A protein surface that mixes greasy side chains with polar and charged ones poses a double problem: a binder has to cover the former without stripping the latter of water and leaving them unpartnered. The largely helical site considered here, on the alkaline phosphatase synthesis transcriptional regulatory protein SphR from Exiguobacterium, is such a surface.

Target sequence: MHILVIDDEASIRHLVKLQLELDGQTVESAADGAAALALQTTQTFDLIVLDLMLPDTTGFDLIPRLRKMTPDLPILMLTARDQMNDKIIGLQLGADDYMTKPFNGTELVLRVKNLLKRAKSLAPAVPIVTDPFLSVDPEERVIRLDGQPLPLTYREYALLALFLTHPKRVFERDELLEQVWGFDFSGQTRAVDIMVQRLRKKLGTQGERIKTIYGVGYKWIDA

Starting minibinder, 65 residues: SLEARRRYNADVLQQFINLLKTLRAKLAAAKPGSKEAKDLERDIRDLEKFKQEYIEMVAAEEARQ

Here is the predicted structure of the unmutated complex.
């Protein structure tokens, strides 16, 4: 797998690169946002490790630009330990997981492996979808609303496809976390709530069809 | 805090040490003169350089305090 590491500290960047290469990954690195975007024009990456604080930009500003070129690209964000708002903002902007600094190299490698595994495994065989407004193309990994493709991350696609293929079913938050994020995800069920908020926004008027079942989870409502 | 920063720096330095141990063990097991051995020698040299640069950065940072 090809990984891009974006961090302005050369020693950390090289350490992370070698740690991931020993795990069998092919790794490129960039010292700033501009270099990262330039690399993306000439190479295709399977995952990005992104430091929040860069000399020329922030990770928050960089995420949408990286997503524009590769919408379903897994992004692991590195964030300051004490900033809950940074974690929430990063997840709302489309980061797929986070780690706080200081971080453990073994934990970094494990989280990268799990994100790569989940991204690859979230292209399911899709049962028949009979929704009048939404269609699922599992080969292209695209969901269309009124014929237009939605700009979804791989997790957003997986979550929405899960709802569309099981209308009327109430999914518990823990169940959604397990099926979409996996058993080894370090975050909490709040990640599910954030993802649902992102989906509702992208679905426009159809967003109301993801119904909150208070104290339990979520369900998809038939048109 | 200063103490949290010192613990972070110590953890990073330990990661350099552990990775160097892993690379040196792999080099010792590699066929001398092979492409693998040459790549490992380069990786060890680069990692030692970046470890030293990190040590110097930490020392400079502490001198400013």
């Amino acid at each position: 797998m090809h990984i891009l590491v974006i961090d302005d500290e050369a020693s950390i960047r090289h350490l992370v690169k070698l740690q991931l290469e020993l795990d069998g990954q092919t790794v490129e690195s960039a010292a700033d946002g501009a270099a990262a975007l330039a690399l993306q024009t000439t190479q295709t990456f399977d995952l990005i490790v992104l430091d929040l604080m860069l000399p020329d930009t922030t990770g928050f500003d960089l995420i949408p630009r990286l997503r524009k070129m590769t919408p379903d690209l897994p992004i692991l964000m590195l964030t300051a330990r004490d900033q809950m708002n940074d974690k929430i903002i990063g997840l709302q902007l489309g980061a797929d997981d986070y780690m706080t600094k200081p971080f453990n190299g073994t934990e970094l490698v494990l989280r990268v492996k799990n994100l790569l595994k989940r991204a690859k495994s979230l292209a399911p065989a899709v049962p028949i979808v009979t929704d009048p407004f939404l269609s699922v193309d599992p080969e292209e990994r695209v969901i269309r609303l009124d014929g237009q493709p939605l700009p979804l991350t791989y997790r957003e696609y997986a979550l929405l496809a899960l709802f569309l293929t099981h209308p009327k079913r109430v999914f518990e938050r823990d169940e959604l976390l397990e099926q979409v994020w996996g058993f080894d995800f370090s975050g909490q069920t709040r990640a599910v709530d954030i993802m649902v908020q992102r989906l509702r926004k992208k679905l426009g008027t159809q967003g109301e069809r993801i119904k909150t079942i208070y104290g339990v989870g979520y369900k998809w409502i038939d048109a | 805090s200063l103490e949290a920063r010192r613990r972070y720096n110590a953890d990073v330095l330990q990661q350099f040490i552990n990775l160097l141990k892993t690379l040196r063990a792999k080099l010792a097991a590699a066929k001398p003169g092979s492409k693998e051995a040459k790549d490992l020698e380069r990786d060890i040299r680069d990692l030692e350089k970046f470890k030293q640069e990190y040590i110097e950065m930490v020392a400079a940072e502490e001198a400013r305090q």

All structures and outcomes are computed rather than measured, with effects on binding inferred from models of the complex. Each round compares a variant with the incumbent, the best design so far, from which it is made.

In round 1, if F16D goes ahead, the starting design is predicted to remain the better binder. The substitution trades an aromatic ring on the binder's first helix for a carboxylate. Neither design is placed reliably on the target, so contacts cannot explain the loss.

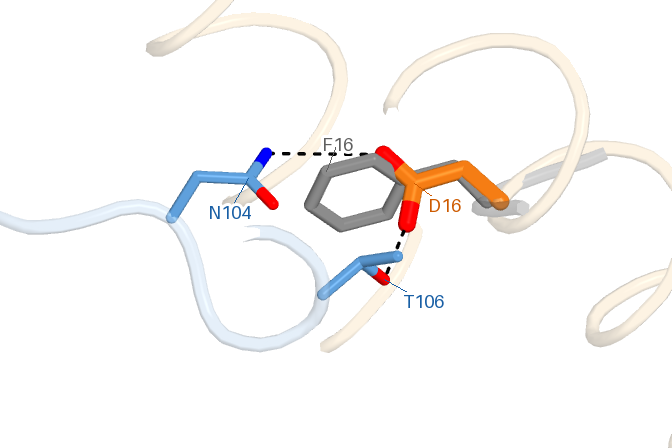
F16D near target Asn104 and Thr106, with the old binder laid onto the new pose, the old side chain gray, the new one orange and target residues blue. Only one of the repeated predictions is pictured each time, with dashes for its possible hydrogen bonds; the text counts only contacts that most of the models share.

With Q15V and Y54V in round 2, predicted affinity falls. Small, branched valines replace an amide on the binder's first helix and a phenol on its second. Valine generally suits helices poorly, but the binding mode remains uncertain and neither substitution can be blamed individually.

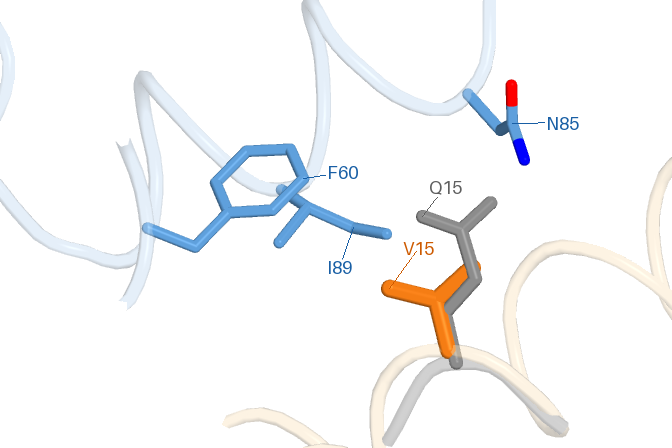
Q15V near target Phe60, Asn85 and Ile89, with the old binder laid onto the new pose.

The F50D variant of round 3, set against the incumbent, is a weaker binder in the models. The binder's second helix gives up a broad nonpolar surface for a charge that is costly to bury, although no dependable structure shows whether this is the cause.

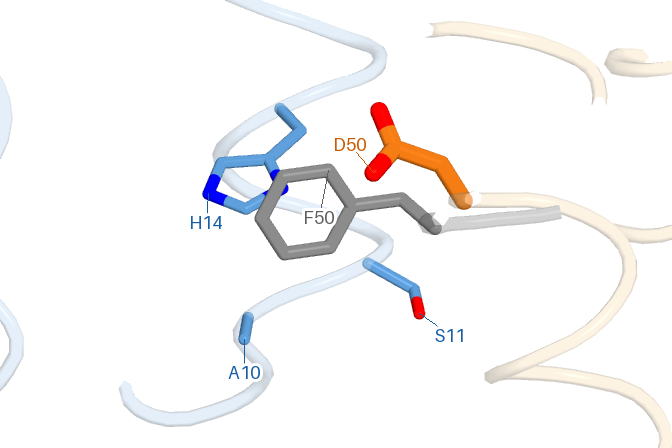
F50D with target Ala10, Ser11 and His14.

Where D43L is made, in round 4, computed affinity slips. An acid on the binder's second helix becomes a hydrocarbon of similar shape. The complex is still too ill-defined to interpret, and the starting design stays.

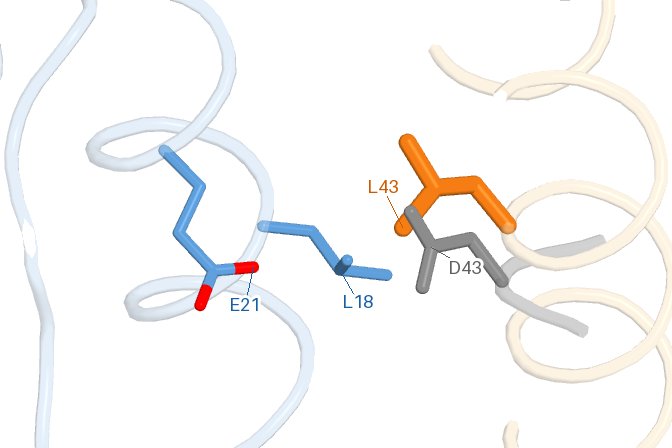
D43L with target Leu18 and Glu21.

The thing to know about Y54H, in round 5, is that it greatly strengthens the predicted interaction. The binder now has a well-defined position, in which its His54 lies against target Ser11 and hydrogen-bonds to it. The compact imidazole plausibly presents a polar atom at a distance that the longer tyrosine cannot match. Y54H is carried forward.

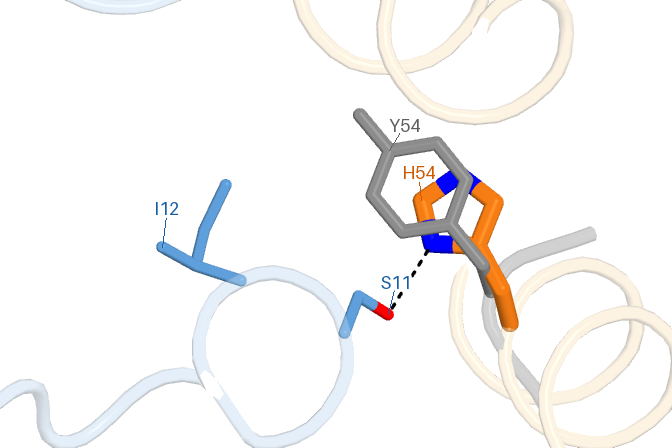
Y54H with target Ser11 and Ile12.

If Q15M is added, as in round 6, the incumbent is predicted to be outperformed. Binder Gln15 rests on target Leu15 and hydrogen-bonds to the backbone of target Phe103. Methionine gives up that bond but fits against target Leu15, Pro102 and Phe103, suggesting that this patch rewards flexible nonpolar coverage more than the polar link. Q15M joins Y54H in the incumbent.

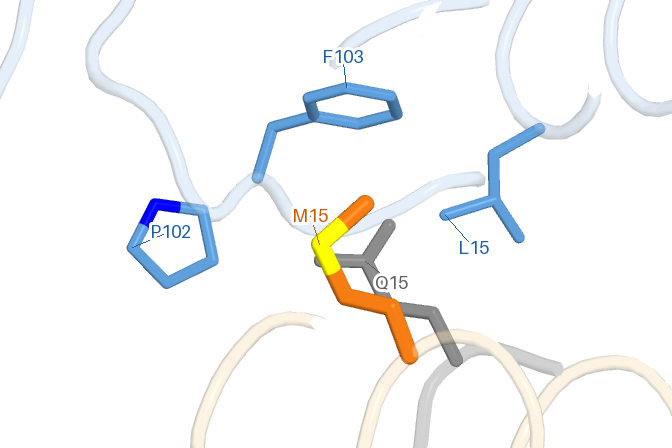
Q15M with target Leu15, Pro102 and Phe103.

With Y8I in round 7, modelled affinity falls sharply. Tyr8, on the binder's first helix, hydrogen-bonds to target Glu9 and lies against target Glu9, Lys101 and Pro102. Isoleucine has neither the hydroxyl nor the flat ring, and the binder can no longer be placed with confidence. Either feature, or both, may be needed.

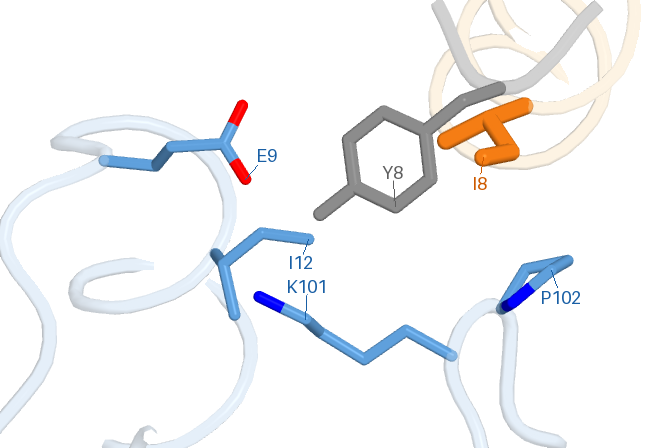
Y8I with target Glu9, Ile12, Lys101 and Pro102.

The D43E variant of round 8 is predicted to bind more weakly than the incumbent. Binder Asp43 sits against target Leu18, which the longer glutamate only grazes. The salt bridge from binder Arg5 to target Glu9 also disappears, hinting that the longer acid unsettles the fit well beyond its own position.

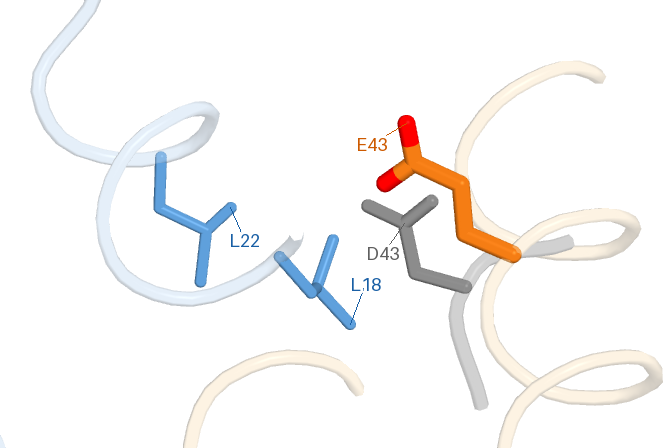
D43E with target Leu18 and Leu22.

Where F50Y is made, in round 9, predicted affinity is essentially preserved. Either ring at binder position 50 lies against target His14, and the added hydroxyl finds no evident partner. The incumbent keeps Phe50.

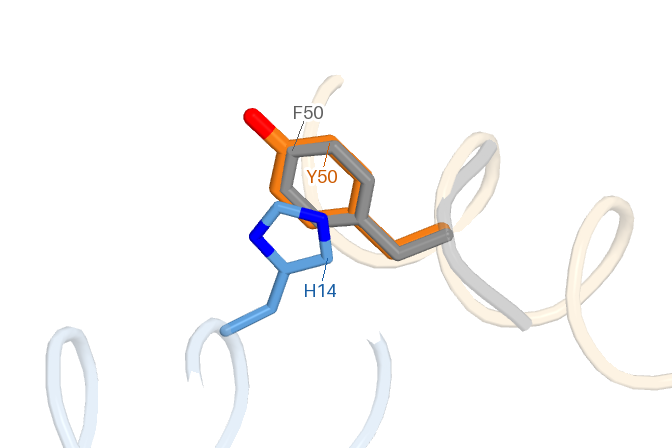
F50Y with target His14.

The main point about F16Y, in round 10, is that it greatly weakens the modelled interaction. Binder Phe16 rests on target Ser11 and Leu15. Tyrosine retains both contacts and adds hydrogen bonds to the side chain and backbone of that serine, so the contacts alone do not explain the result. Accommodating a hydroxyl here may cost more than those bonds return.

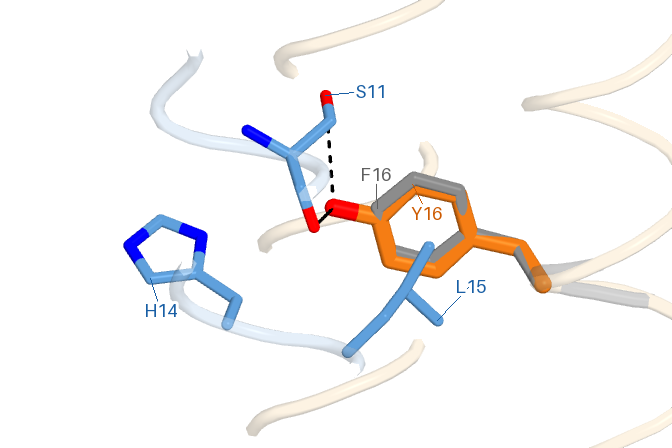
F16Y with target Ser11, His14 and Leu15.

If V12S goes ahead in round 11, the incumbent is expected to be much the better binder. Val12, on the binder's first helix, only brushes target Ser11, Ile12 and Leu15, while serine just reaches target Pro102. Elsewhere, binder Asp46 gains contact with target His14, and binder Phe50 with target Ala10 and Ser11. However, target Glu9 loses its salt bridge with binder Arg5 and its packing with binder Tyr8, and binder Leu47 leaves target Leu18. The valine may therefore help seat the helix despite its light contacts.

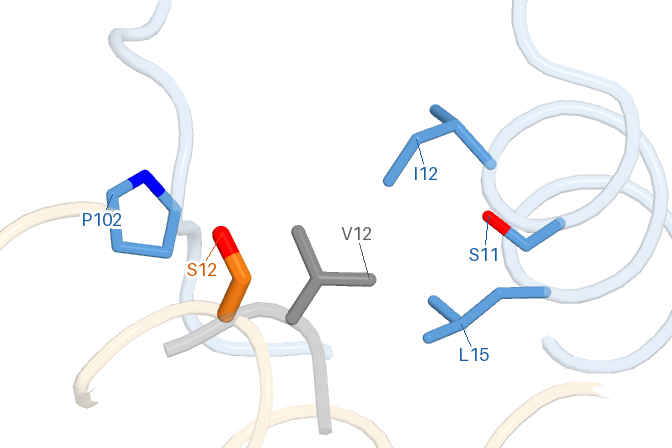
V12S with target Ser11, Ile12, Leu15 and Pro102.

With F16I in round 12, computed affinity drops steeply. The fit of binder Phe16 against target Ser11 and Leu15 gives way to an uncertain binding mode. Since isoleucine is also nonpolar, the position seems to need the shape of phenylalanine as well as its greasiness.

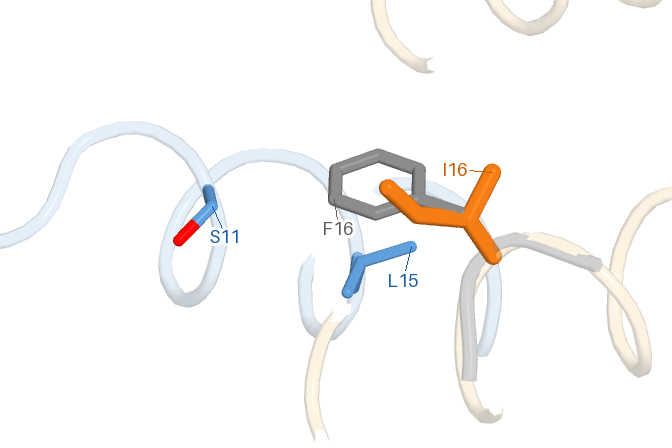
F16I with target Ser11 and Leu15.

The variant combining D43L and L47A in round 13, set against the incumbent, is predicted to be a far stronger binder. Beforehand, Asp43 and Leu47 on the binder's second helix both lean on target Leu18. Afterwards, binder Leu43 meets target Leu22, and binder Ala47 scarcely reaches target Leu18. Binder Phe50 now contacts that leucine, and binder Arg42 forms a salt bridge with target Glu21. Less bulk at position 47 may let the helix settle while the new leucine finds a nonpolar partner. D43L alone fares worse on the starting design, but that background differs, so the credit cannot be divided. Both substitutions are carried forward.

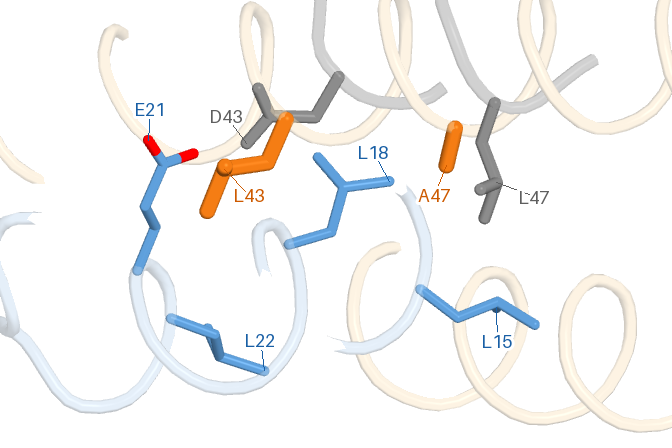
D43L and L47A with target Leu15, Leu18, Glu21 and Leu22.

Where D11W and T22Y are made, in round 14, predicted affinity declines. On the binder's first helix, Asp11 contacts target Pro102, whereas tryptophan spreads over target Ile12, Lys101, Pro102 and Phe103 and hydrogen-bonds to the backbone of the last. Binder Tyr22 presses on target Leu22, which threonine only skims. Meanwhile, binder Tyr8 exchanges target Pro102 for Ile12, binder Met15 also loses that proline, and binder Phe16 loses target Ser11. The larger rings may win their contacts at the expense of existing ones, though their separate effects are unknown.

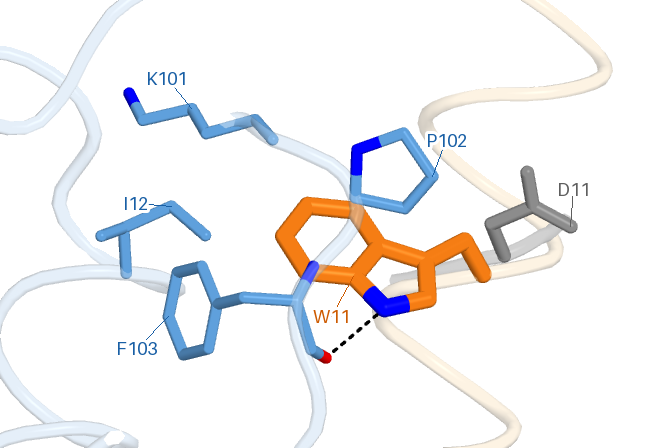
D11W with target Ile12, Lys101, Pro102 and Phe103.

What matters about L23I with A47W, in round 15, is that the pair severely weakens the predicted interaction. Leu23 on the binder's first helix contacts target Leu22, while isoleucine merely grazes target Leu18. Binder Trp47 reaches target His14, Leu15 and Leu18, far more than alanine does. Yet the Arg42 salt bridge from the binder to target Glu21 breaks, binder Leu43 shifts from target Leu22 to Leu18, and binder Phe50 loses target Leu18. This reversal of the round 13 gains suggests that tryptophan acts as a wedge, although L23I may share the blame.

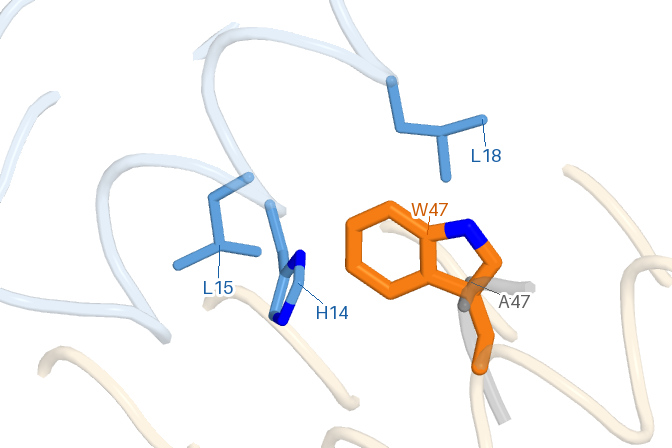
A47W with target His14, Leu15 and Leu18.

If F50Y is repeated on the present background, in round 16, the incumbent is roughly matched in predicted binding. Both rings contact target His14 and Leu18, and the hydroxyl again appears to be a bystander. The binder retains Phe50.

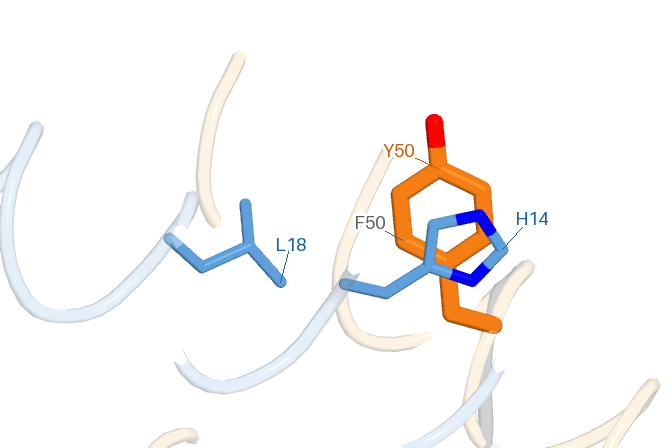
F50Y with target His14 and Leu18.

With L19N in round 17, modelled affinity falls. Leu19 on the binder's first helix nestles against target Leu18, whereas asparagine makes only glancing contact with target Leu18 and Gln19. Binder Phe16 and Ala47 close in on that leucine, but binder Asp46 comes near the like charge of target Glu21. Poorer nonpolar pairing and this repulsion may both contribute.

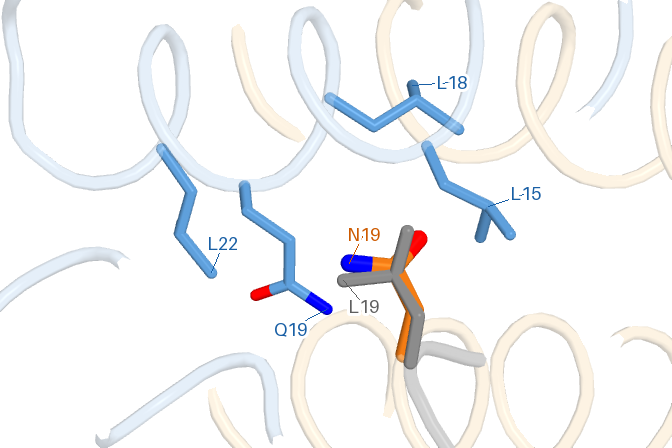
L19N with target Leu15, Leu18, Gln19 and Leu22.

The variant carrying F16R and L43I in round 18 is computed to be a much weaker binder than the incumbent. Where binder Phe16 meets target Ser11 and Leu15, and binder Leu43 meets target Leu22, the variant has no reliable placement at all. A charge at position 16 is a plausible cause, given the other losses there, but the branched isoleucine cannot be cleared.

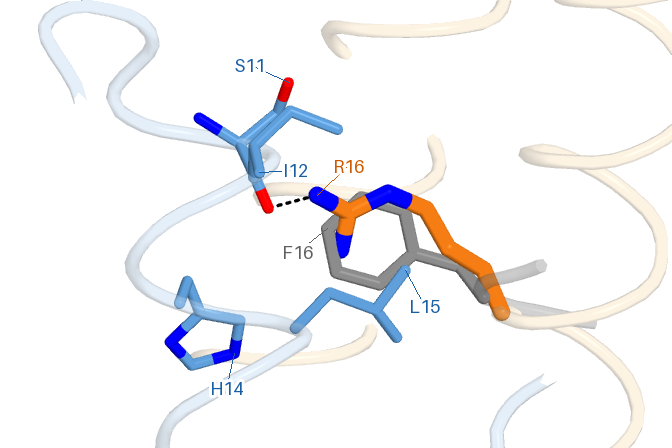
F16R with target Ser11, Ile12, His14 and Leu15.

The best design of the series is that of round 13, carrying Q15M, D43L, L47A and Y54H. It is predicted to bind far better than the start, through a confidently modelled interface.

Final sequence: SLEARRRYNADVLQMFINLLKTLRAKLAAAKPGSKEAKDLERLIRDAEKFKQEHIEMVAAEEARQ

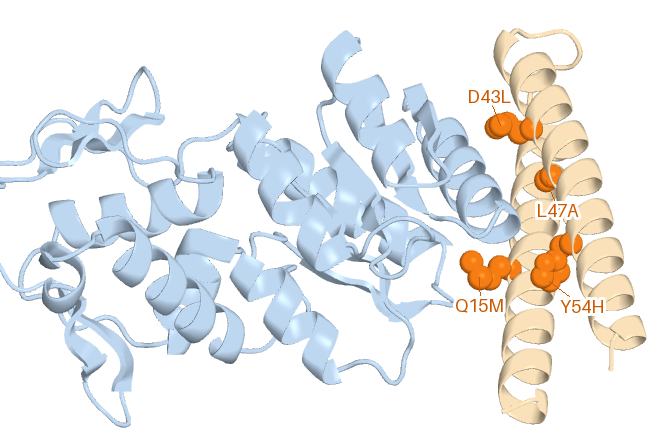
The whole final complex, with the target pale blue, the binder pale orange and the side chains that differ from the start as orange spheres.

For this target, the predictions favor a nonpolar core bordered by matched polar groups. Binder Met15 covers target Leu15, Pro102 and Phe103, and binder Phe16, preferred over every replacement tried, covers target Ser11 and Leu15. Binder Leu19 meets target Leu18, while binder Leu23, Lys26 and Leu43 gather at target Leu22. Binder position 50 accepts phenylalanine or tyrosine against target His14 and Leu18. At the borders, the models favor binder Arg5 and Tyr8 at target Glu9, binder His54 at target Ser11, and binder Arg42 at target Glu21, with binder Asp11 resting on target Pro102.

Lightly touching binder positions also seem to count: the predictions favor valine over serine at 12, and alanine at 47 when paired with leucine at 43. They disfavor polar replacements at 16 and 19, glutamate at 43, isoleucine at 8, and the combinations that add large rings at 11 and 22 or at 47, where new contacts come with the loss of established ones.